Designing a nanobody against a Chitinophaga DUF2185 protein

A methionine sits at the heart of this site on the DUF2185 domain-containing protein from Chitinophaga, with hydrophobic strand residues on one side and an acidic loop on the other. The binder is a nanobody (VHH) of 122 residues. All structures and binding effects here are inferred by computation rather than observed.

Target sequence: MNKQFPDKLTTVVIVTKWVMHKYEPILYVFHHEEDGMWEFTGKTQGIEDEDYNIIGLGEAISLEPDLLDIADLPPGYRAIRRTARGPWQISRLPGEDMHQR

Starting binder: QVQLVESGGGLVQPGGSLRLSCAASGFTISTAVMGWYRQAPGKQRELVARFILSIYTDYADSVKGRFTISGDNAKNTVYLQMNSLKPEDTAVYYCNARVLGAARDGEPSHYWGQGTQVTVSS

Predicted complex (target, then binder):
């Protein structure tokens, strides 16, 4: 099933270096409510500052076409799967509503 | 722990310039999505500029070419240089940070400063 992202394909998204260079499939997807950004990471834990990178949404989809399966993920939600090609488990992002102005 | 402190607001004539500062503590700006937002009376808060991972910048259409976001990683501070100011730029300007990694760890990830008033008036 091929859904479409509401965002432009030129929209910047945050990834890790291992996702960007195709060493890891995307396993974690975050769609943040406050800034509207997407963040895609793989299996590596303890991600260091220098391991984050920025690419276009279209580039991310080319790296991982399975992202289209959760293109309608609302802001404030996350999608997690245990393996490549596996089912996405969708849940609300923790702690987002604790922040104050 | 995490703090954002804005400064640099004030009263300025149309066509003038101001530089806002947002000093961050409790996290490193190079691992954050830093942003400036503004809210005028009776209006919704709107994004002005983003400074993503100290690499990528993004601007609202209404400020492109006039405003510049930048950072000094050594001072852990983000700036908003506002040139060619117009009366419609009048608002309280807020610094915002989204700290990467926090949400994956189940921690709060978004933080706001107290705001600084910018008034553009004859």
């Amino acid at each position: 099933m091929n859904k479409q992202f509401p965002d432009k394909l030129t929209t910047v998204v945050i990834v890790t270096k291992w996702v960007m260079h195709k060493y890891e499939p995307i396993l974690y997807v975050f769609h943040h409510e406050e800034d509207g950004m997407w963040e895609f990471t793989g299996k590596t834990q303890g991600i260091e500052d220098e391991d984050y990178n920025i690419i276009g949404l279209g580039e991310a989809i080319s790296l991982e076409p399975d992202l289209l399966d959760i293109a309608d993920l609302p802001p404030g939600y996350r999608a997690i799967r245990r393996t490549a090609r596996g089912p996405w488990q969708i849940s609300r992002l923790p702690g987002e509503d604790m922040h104050q102005r | 722990q995490v703090q954002l402190v804005e400064s640099g607001g004030g009263l300025v004539q149309p066509g003038g310039s101001l530089r806002l500062s947002c000093a961050a503590s409790g996290f490193t700006i190079s691992t954050a999505v830093m942003g400036w937002y503004r809210q005028a009376p009776g209006k919704q808060r709107e994004l002005v500029a983003r400074f993503i991972l100290s690499i990528y910048t993004d601007y609202a259409d209404s400020v492109k070419g006039r405003f510049t976001i930048s950072g000094d990683n050594a001072k852990n501070t983000v700036y908003l240089q506002m040139n060619s100011l117009k009366p419609e730029d009048t608002a309280v300007y807020y610094c915002n940070a989204r700290v990467l990694g926090a949400a994956r760890d189940g921690e709060p990830s978004h933080y706001w400063g107290q705001g600084t008033q910018v008034t553009v008036s004859s």

Numbering runs sequentially along each chain, not by an antibody scheme, and residues belong to the binder unless marked as the target's. Each trial makes replacements in the best design so far, called the reference, and is compared with it.

1. Would E107G hurt the binder's grip on the target? No, predicted binding holds about steady, and the starting design remains the reference. In CDR3, both glutamate and glycine only graze target P94, so the acidic side chain seems to contribute little here.

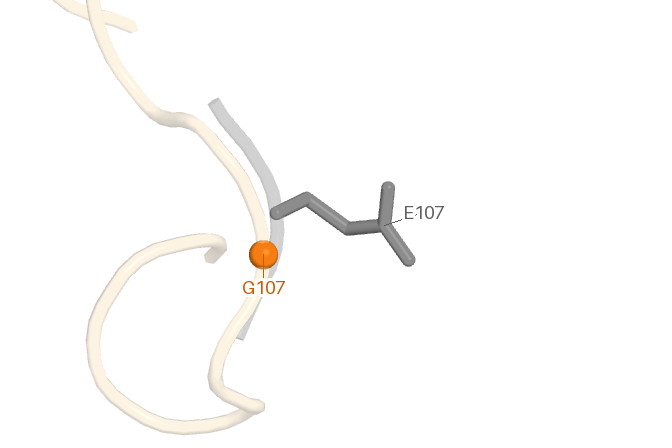
E107G has no target residue near enough to draw; close-ups show old side chains in gray, new ones in orange and target residues in blue. Dashes in these pictures mark polar contacts in a single prediction; the text follows the consensus of the predictions, so the two can differ.

2. Does T28H make the binder stick better? No, predicted binding stays roughly where it was, and the replacement is not kept. This CDR1 threonine just brushes target D49 and histidine finds no stable partner, suggesting a peripheral position.

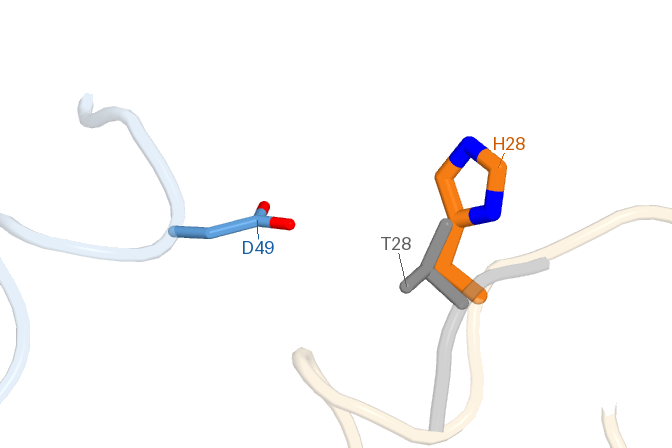
T28H is shown with target D49.

3. How would you characterise Y56Q+L100Y+G106K? Predicted binding is impaired, and the reference stands. Y56 in CDR2 lies against target V12 and I54, L100 in CDR3 against target I14 and Y52, and G106 skims target P94. The variant has no reliable pose. Disturbing the hydrophobic contacts may be costly, but no single replacement can be blamed.

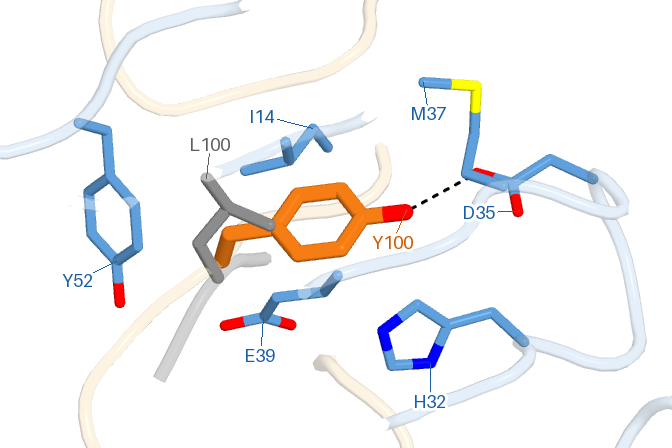
L100Y is shown with target I14, M37, E39 and Y52.

4. What change in predicted binding follows L100P? Negligible, so leucine stays. Proline touches the same target residues, I14 and Y52, which suggests that a smaller nonpolar side chain can serve this patch about as well.

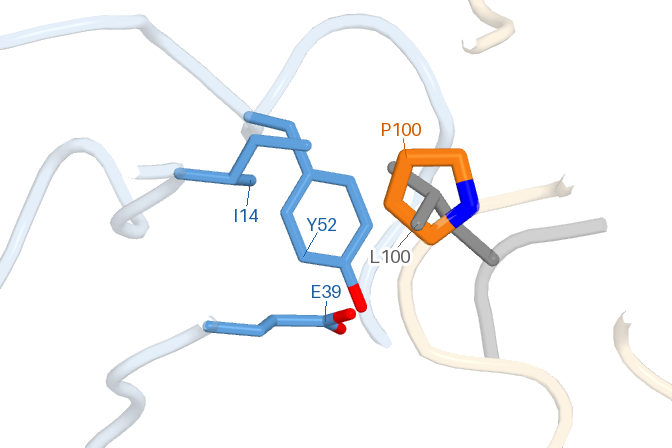
L100P is shown with target I14, E39 and Y52.

5. True or false: V33F+S109R strengthens binding? False; predicted binding is far weaker, and neither is kept. V33 in CDR1 rests on target M37, while S109 in CDR3 hydrogen-bonds to target E96. No dependable pose emerges with the bulkier pair, so crowding is possible but cannot be located.

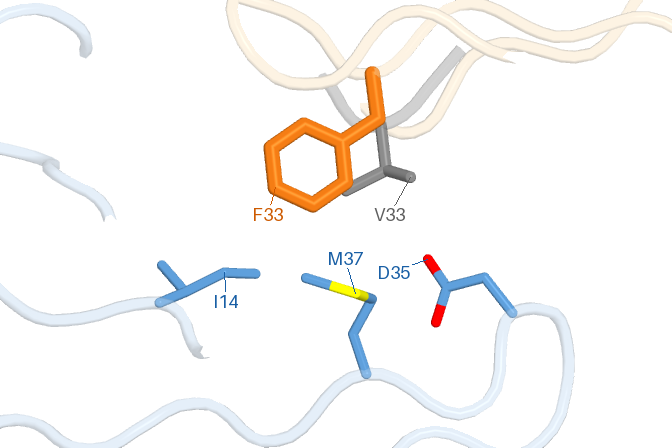
V33F is shown with target I14, D35 and M37.

6. Would T31S+A102P+R104P hurt the grip? No, it is predicted to improve it, and this becomes the reference. In CDR1, serine retains threonine's contact with target D49. Where A102 had no lasting contact, P102 lies against target G46 and forms backbone-to-backbone hydrogen bonds with target G46 and I47. Position 104 gives up arginine's contact with target F30 and hydrogen bonds to target T41, G42 and T44; proline keeps target Y28 and adds Q45. The prolines may shape CDR3 for backbone pairing, though the replacements share the credit.

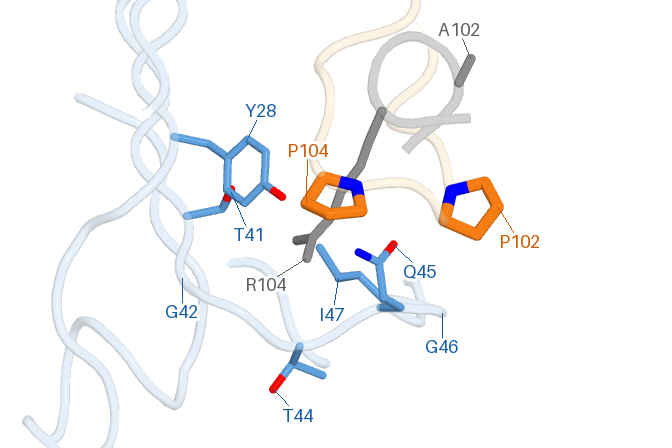
R104P and A102P are shown with target Y28, T41 and G42 and the T44 to I47 stretch, the old binder laid onto the new pose.

7. Does H110R make the binder stick better? No, modelled binding gets worse, so histidine stays. In CDR3, histidine leans on target E34, whereas arginine forms salt bridges with target E34 and E96. However, V33 leaves target M37, and P102 loses its hold on target G46. Local charge pairing apparently comes at a price elsewhere.

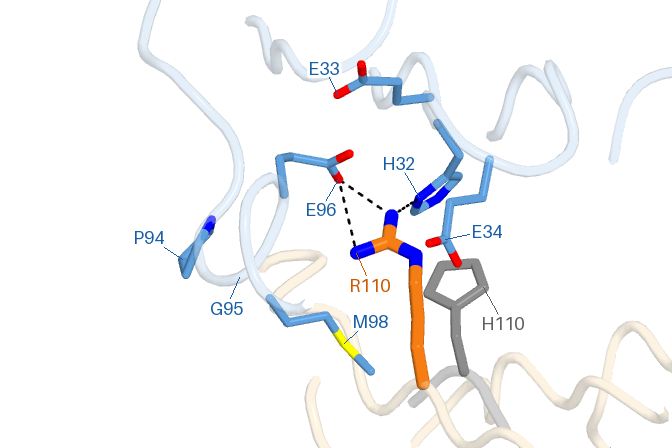
H110R is shown with target H32, E33, E34 and E96.

8. How would you characterise S109P+H110R? Predicted binding is severely impaired, and the pair is dropped. In the reference, S109 has no settled partner and H110 touches target E34; the variant yields no trustworthy pose. It fares worse than H110R alone, perhaps because a proline directly after P108 strains the loop.

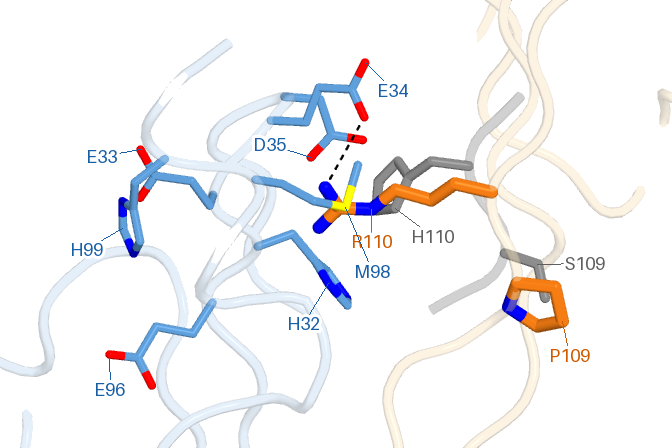
H110R and S109P are shown with target H32, E34, D35 and E96.

9. In brief, what does R98L+L100I do to predicted binding? A steep decline, leaving the reference unchanged. R98 in CDR3 hydrogen-bonds to target H32 and forms salt bridges with target D35 and E39, none of which a leucine side chain can do. That loss is the likelier cause, since isoleucine keeps position 100 nonpolar for target I14 and Y52. However, neither is tested alone and the variant's pose is unresolved.

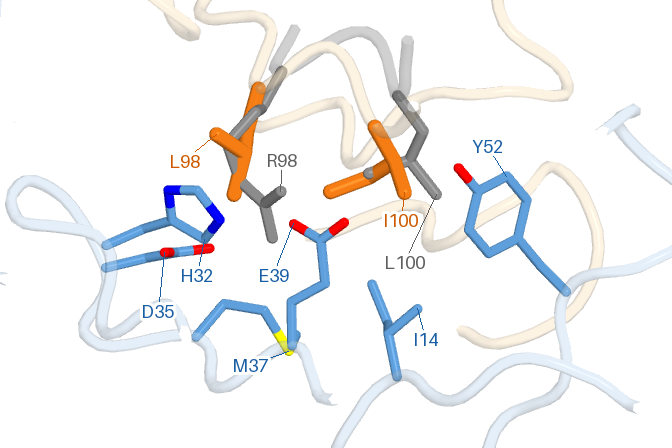
R98L and L100I are shown with target I14, H32, D35, E39 and Y52.

10. True or false: S31T+V33N+P104R strengthens binding? False; computed binding is much weaker, and the set is discarded. Starting residues return at 31, by target D49, and at 104, by target Y28 and Q45. Meanwhile a polar amide replaces the valine touching target D35 and M37. Asparagine may suit the methionine poorly, or arginine the altered loop; no reliable pose is available to decide.

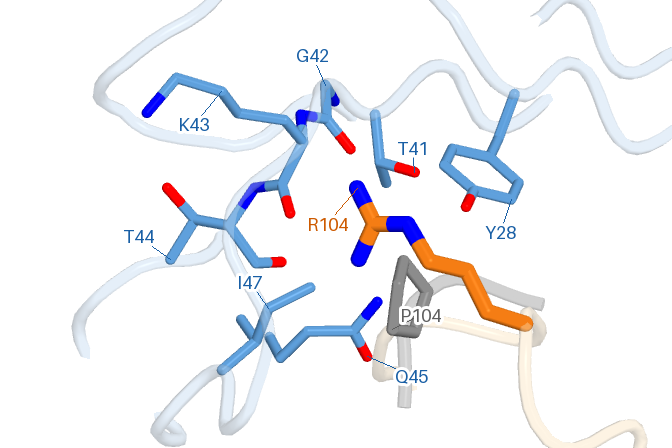
P104R is shown with target Y28, T41 to Q45 and I47, the variant laid onto the earlier design's pose.

11. Would S109P hurt the grip? Yes, it is predicted to weaken binding, so serine stays. Proline reaches target G95 where serine had no firm contact, but the pose shifts and P102 loses its backbone hydrogen bonds to target G46 and I47. That pairing seems worth more than the new contact.

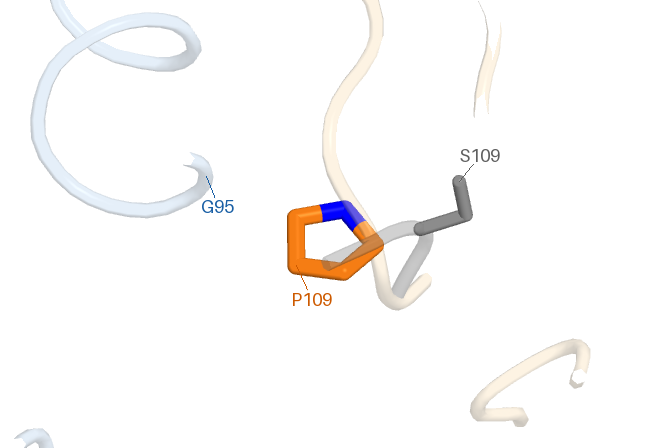
S109P is shown with target G95.

12. Does I52V+Y56K make the binder stick better? No, predicted binding is worse, and neither is retained. In CDR2, the shorter valine still touches target M37 but no longer reaches target I54. Lysine keeps tyrosine's contact with target V12, but brings a charge to a nonpolar partner. Either could account for the decline.

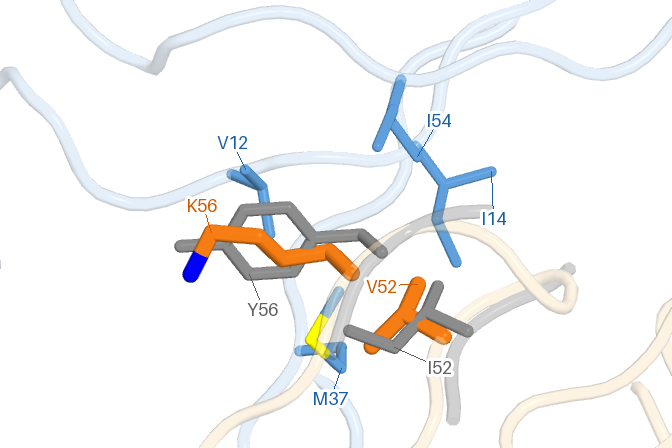
I52V and Y56K are shown with target V12, I14, M37 and I54.

13. How would you characterise V33R+R98T+H110R? Predicted binding is greatly impaired, and the reference holds. Long, charged side chains replace V33, by target D35 and M37, and H110, by target E34. Threonine cannot supply R98's salt bridges to target D35 and E39. No credible pose results, suggesting that arginines elsewhere cannot simply stand in for R98.

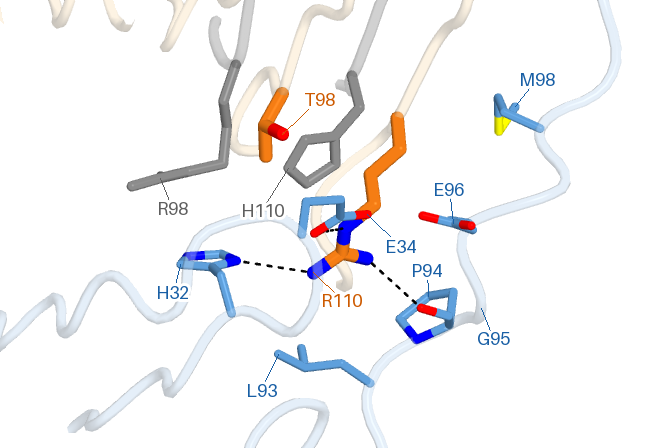
H110R and R98T are shown with target H32, E34 and E96.

14. What follows for predicted binding from P108S+H110R? Improvement, making this the reference. P108 rested on target E96, while serine only skims target H32 and E96. R110 keeps histidine's contact with target E34, adds a salt bridge to it and touches target E96. Framework Y37 also reaches target E34. Since H110R alone did worse, a more flexible residue at 108 may let arginine fit.

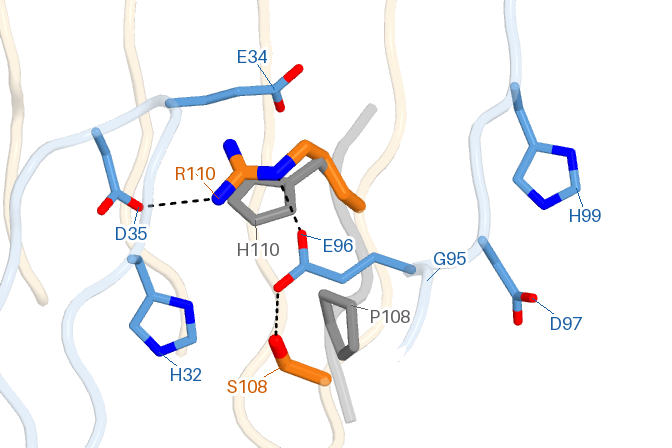
H110R and P108S are shown with target H32, E34, D35 and E96.

15. True or false: S31T+P104V+R110H strengthens binding? False; modelled binding weakens, and the reference stands. T31 touches target D49 without serine's hydrogen bond. V104 keeps only target Q45, losing proline's contacts with target Y28, K43 and T44 and its backbone bond to T41. H110 trades the salt bridge with target E34 for a hydrogen bond. Although R98 gains contact with target D35, Y37 leaves target E34 and P102 loses its bond to target I47. The blame cannot be divided.

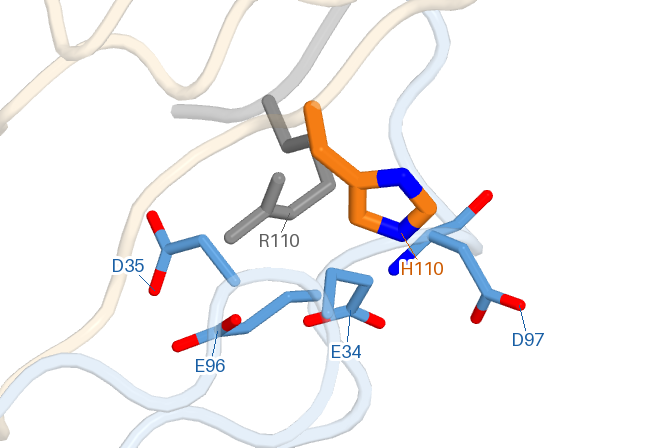
R110H is shown with target E34, D35, E96 and D97.

16. Would S109P hurt the grip of the current reference? No, predicted binding improves, and proline is carried forward. Neither residue holds a steady target contact, and S31 loses its hydrogen bond to target D49, so contacts do not explain the gain. This sequence differs from the trial 8 variant only by P108S, suggesting that proline at 109 supports a useful loop shape once its neighbour is no longer proline.

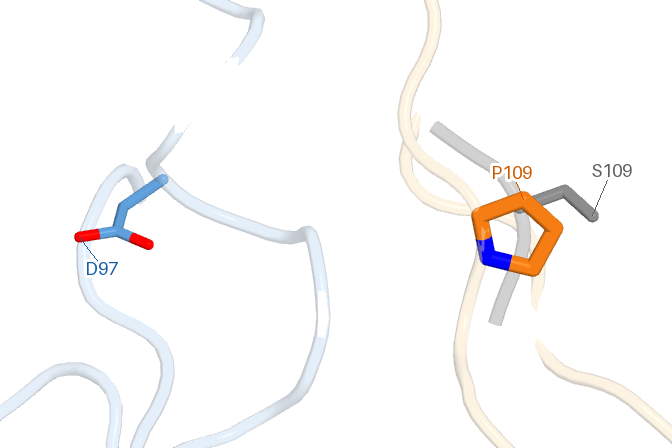
S109P is shown with target D97.

17. Does Y56S+P102R make the binder stick better? No, predicted binding is far worse, and both are dropped. S56 still touches target V12, but R102 merely grazes target G46, I47 and E48, without proline's backbone pairing. I52 loses target I14 and I54, and P104 its bond to target T41. A new backbone hydrogen bond from D105 to target R78 apparently cannot compensate. Both replacements may contribute.

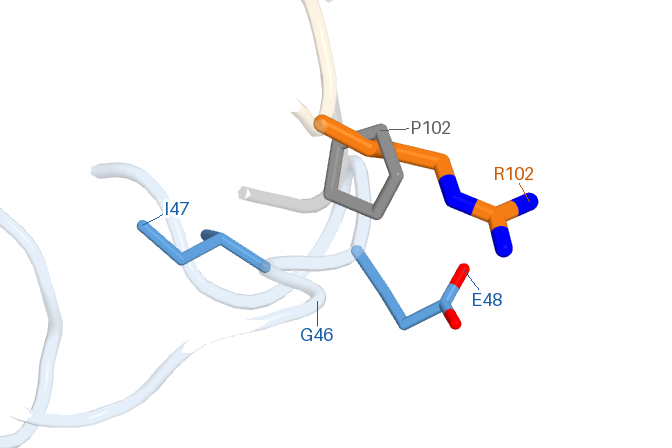
P102R is shown with target G46, I47 and E48.

18. How would you characterise Y56R+R98Y+R110K? Predicted binding is heavily impaired, and the reference is unchanged. A charge replaces the ring beside target V12, and lysine replaces an arginine that now touches target E34 and pairs with target D35. Tyrosine cannot reproduce R98's salt bridges to target D35 and E39. The pose is unresolved, but the outcome matches the other variants lacking R98.

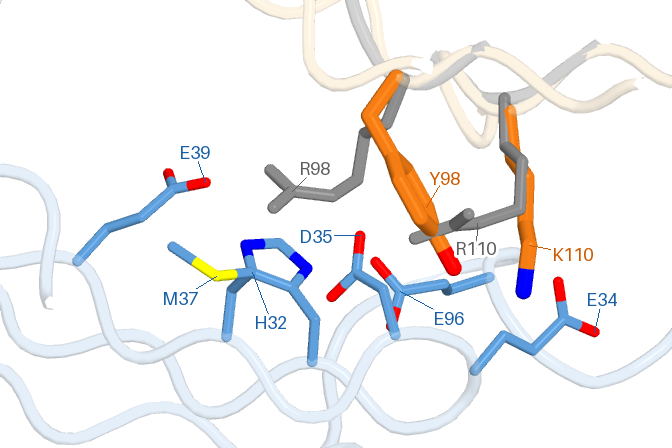
R98Y and R110K are shown with target H32, E34, D35 and E39, the variant laid onto the earlier design's pose.

The best design is the trial 16 variant, carrying T31S+A102P+R104P+P108S+S109P+H110R. It is predicted to bind far better than the start, with moderate confidence in its modelled interface.

Final binder: QVQLVESGGGLVQPGGSLRLSCAASGFTISSAVMGWYRQAPGKQRELVARFILSIYTDYADSVKGRFTISGDNAKNTVYLQMNSLKPEDTAVYYCNARVLGPAPDGESPRYWGQGTQVTVSS

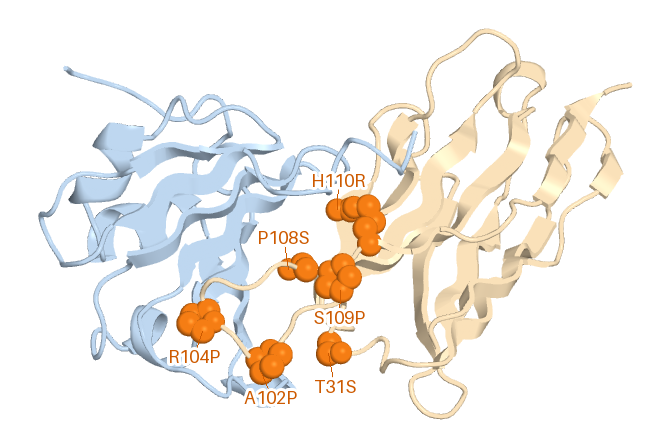
The final complex shows the target in pale blue, the binder in pale orange and side chains that differ from the start as orange spheres.

At the target's acidic patch, the predictions favor arginine at binder position 98, meeting target H32, D35 and E39. They also favor arginine at 110, beside target E34 and D35, when 108 is serine. R50 and Y37, never varied, add hydrogen bonds to the target backbone there.

For target V12, I14, M37, Y52 and I54, the predictions favor nonpolar or aromatic partners: I52, L53, Y56 and leucine or proline at 100. In CDR3 they favor P102, pairing with the backbone of target G46 and I47, and P104, against target Y28 and Q45. The replacements tried at 28 and 107 make little difference.

The predictions argue against prolines at both 108 and 109, and against gaining a contact at the expense of P102's backbone pairing. They also discourage replacing R98, Y56 or the compact V33, although that evidence comes only from combined replacements.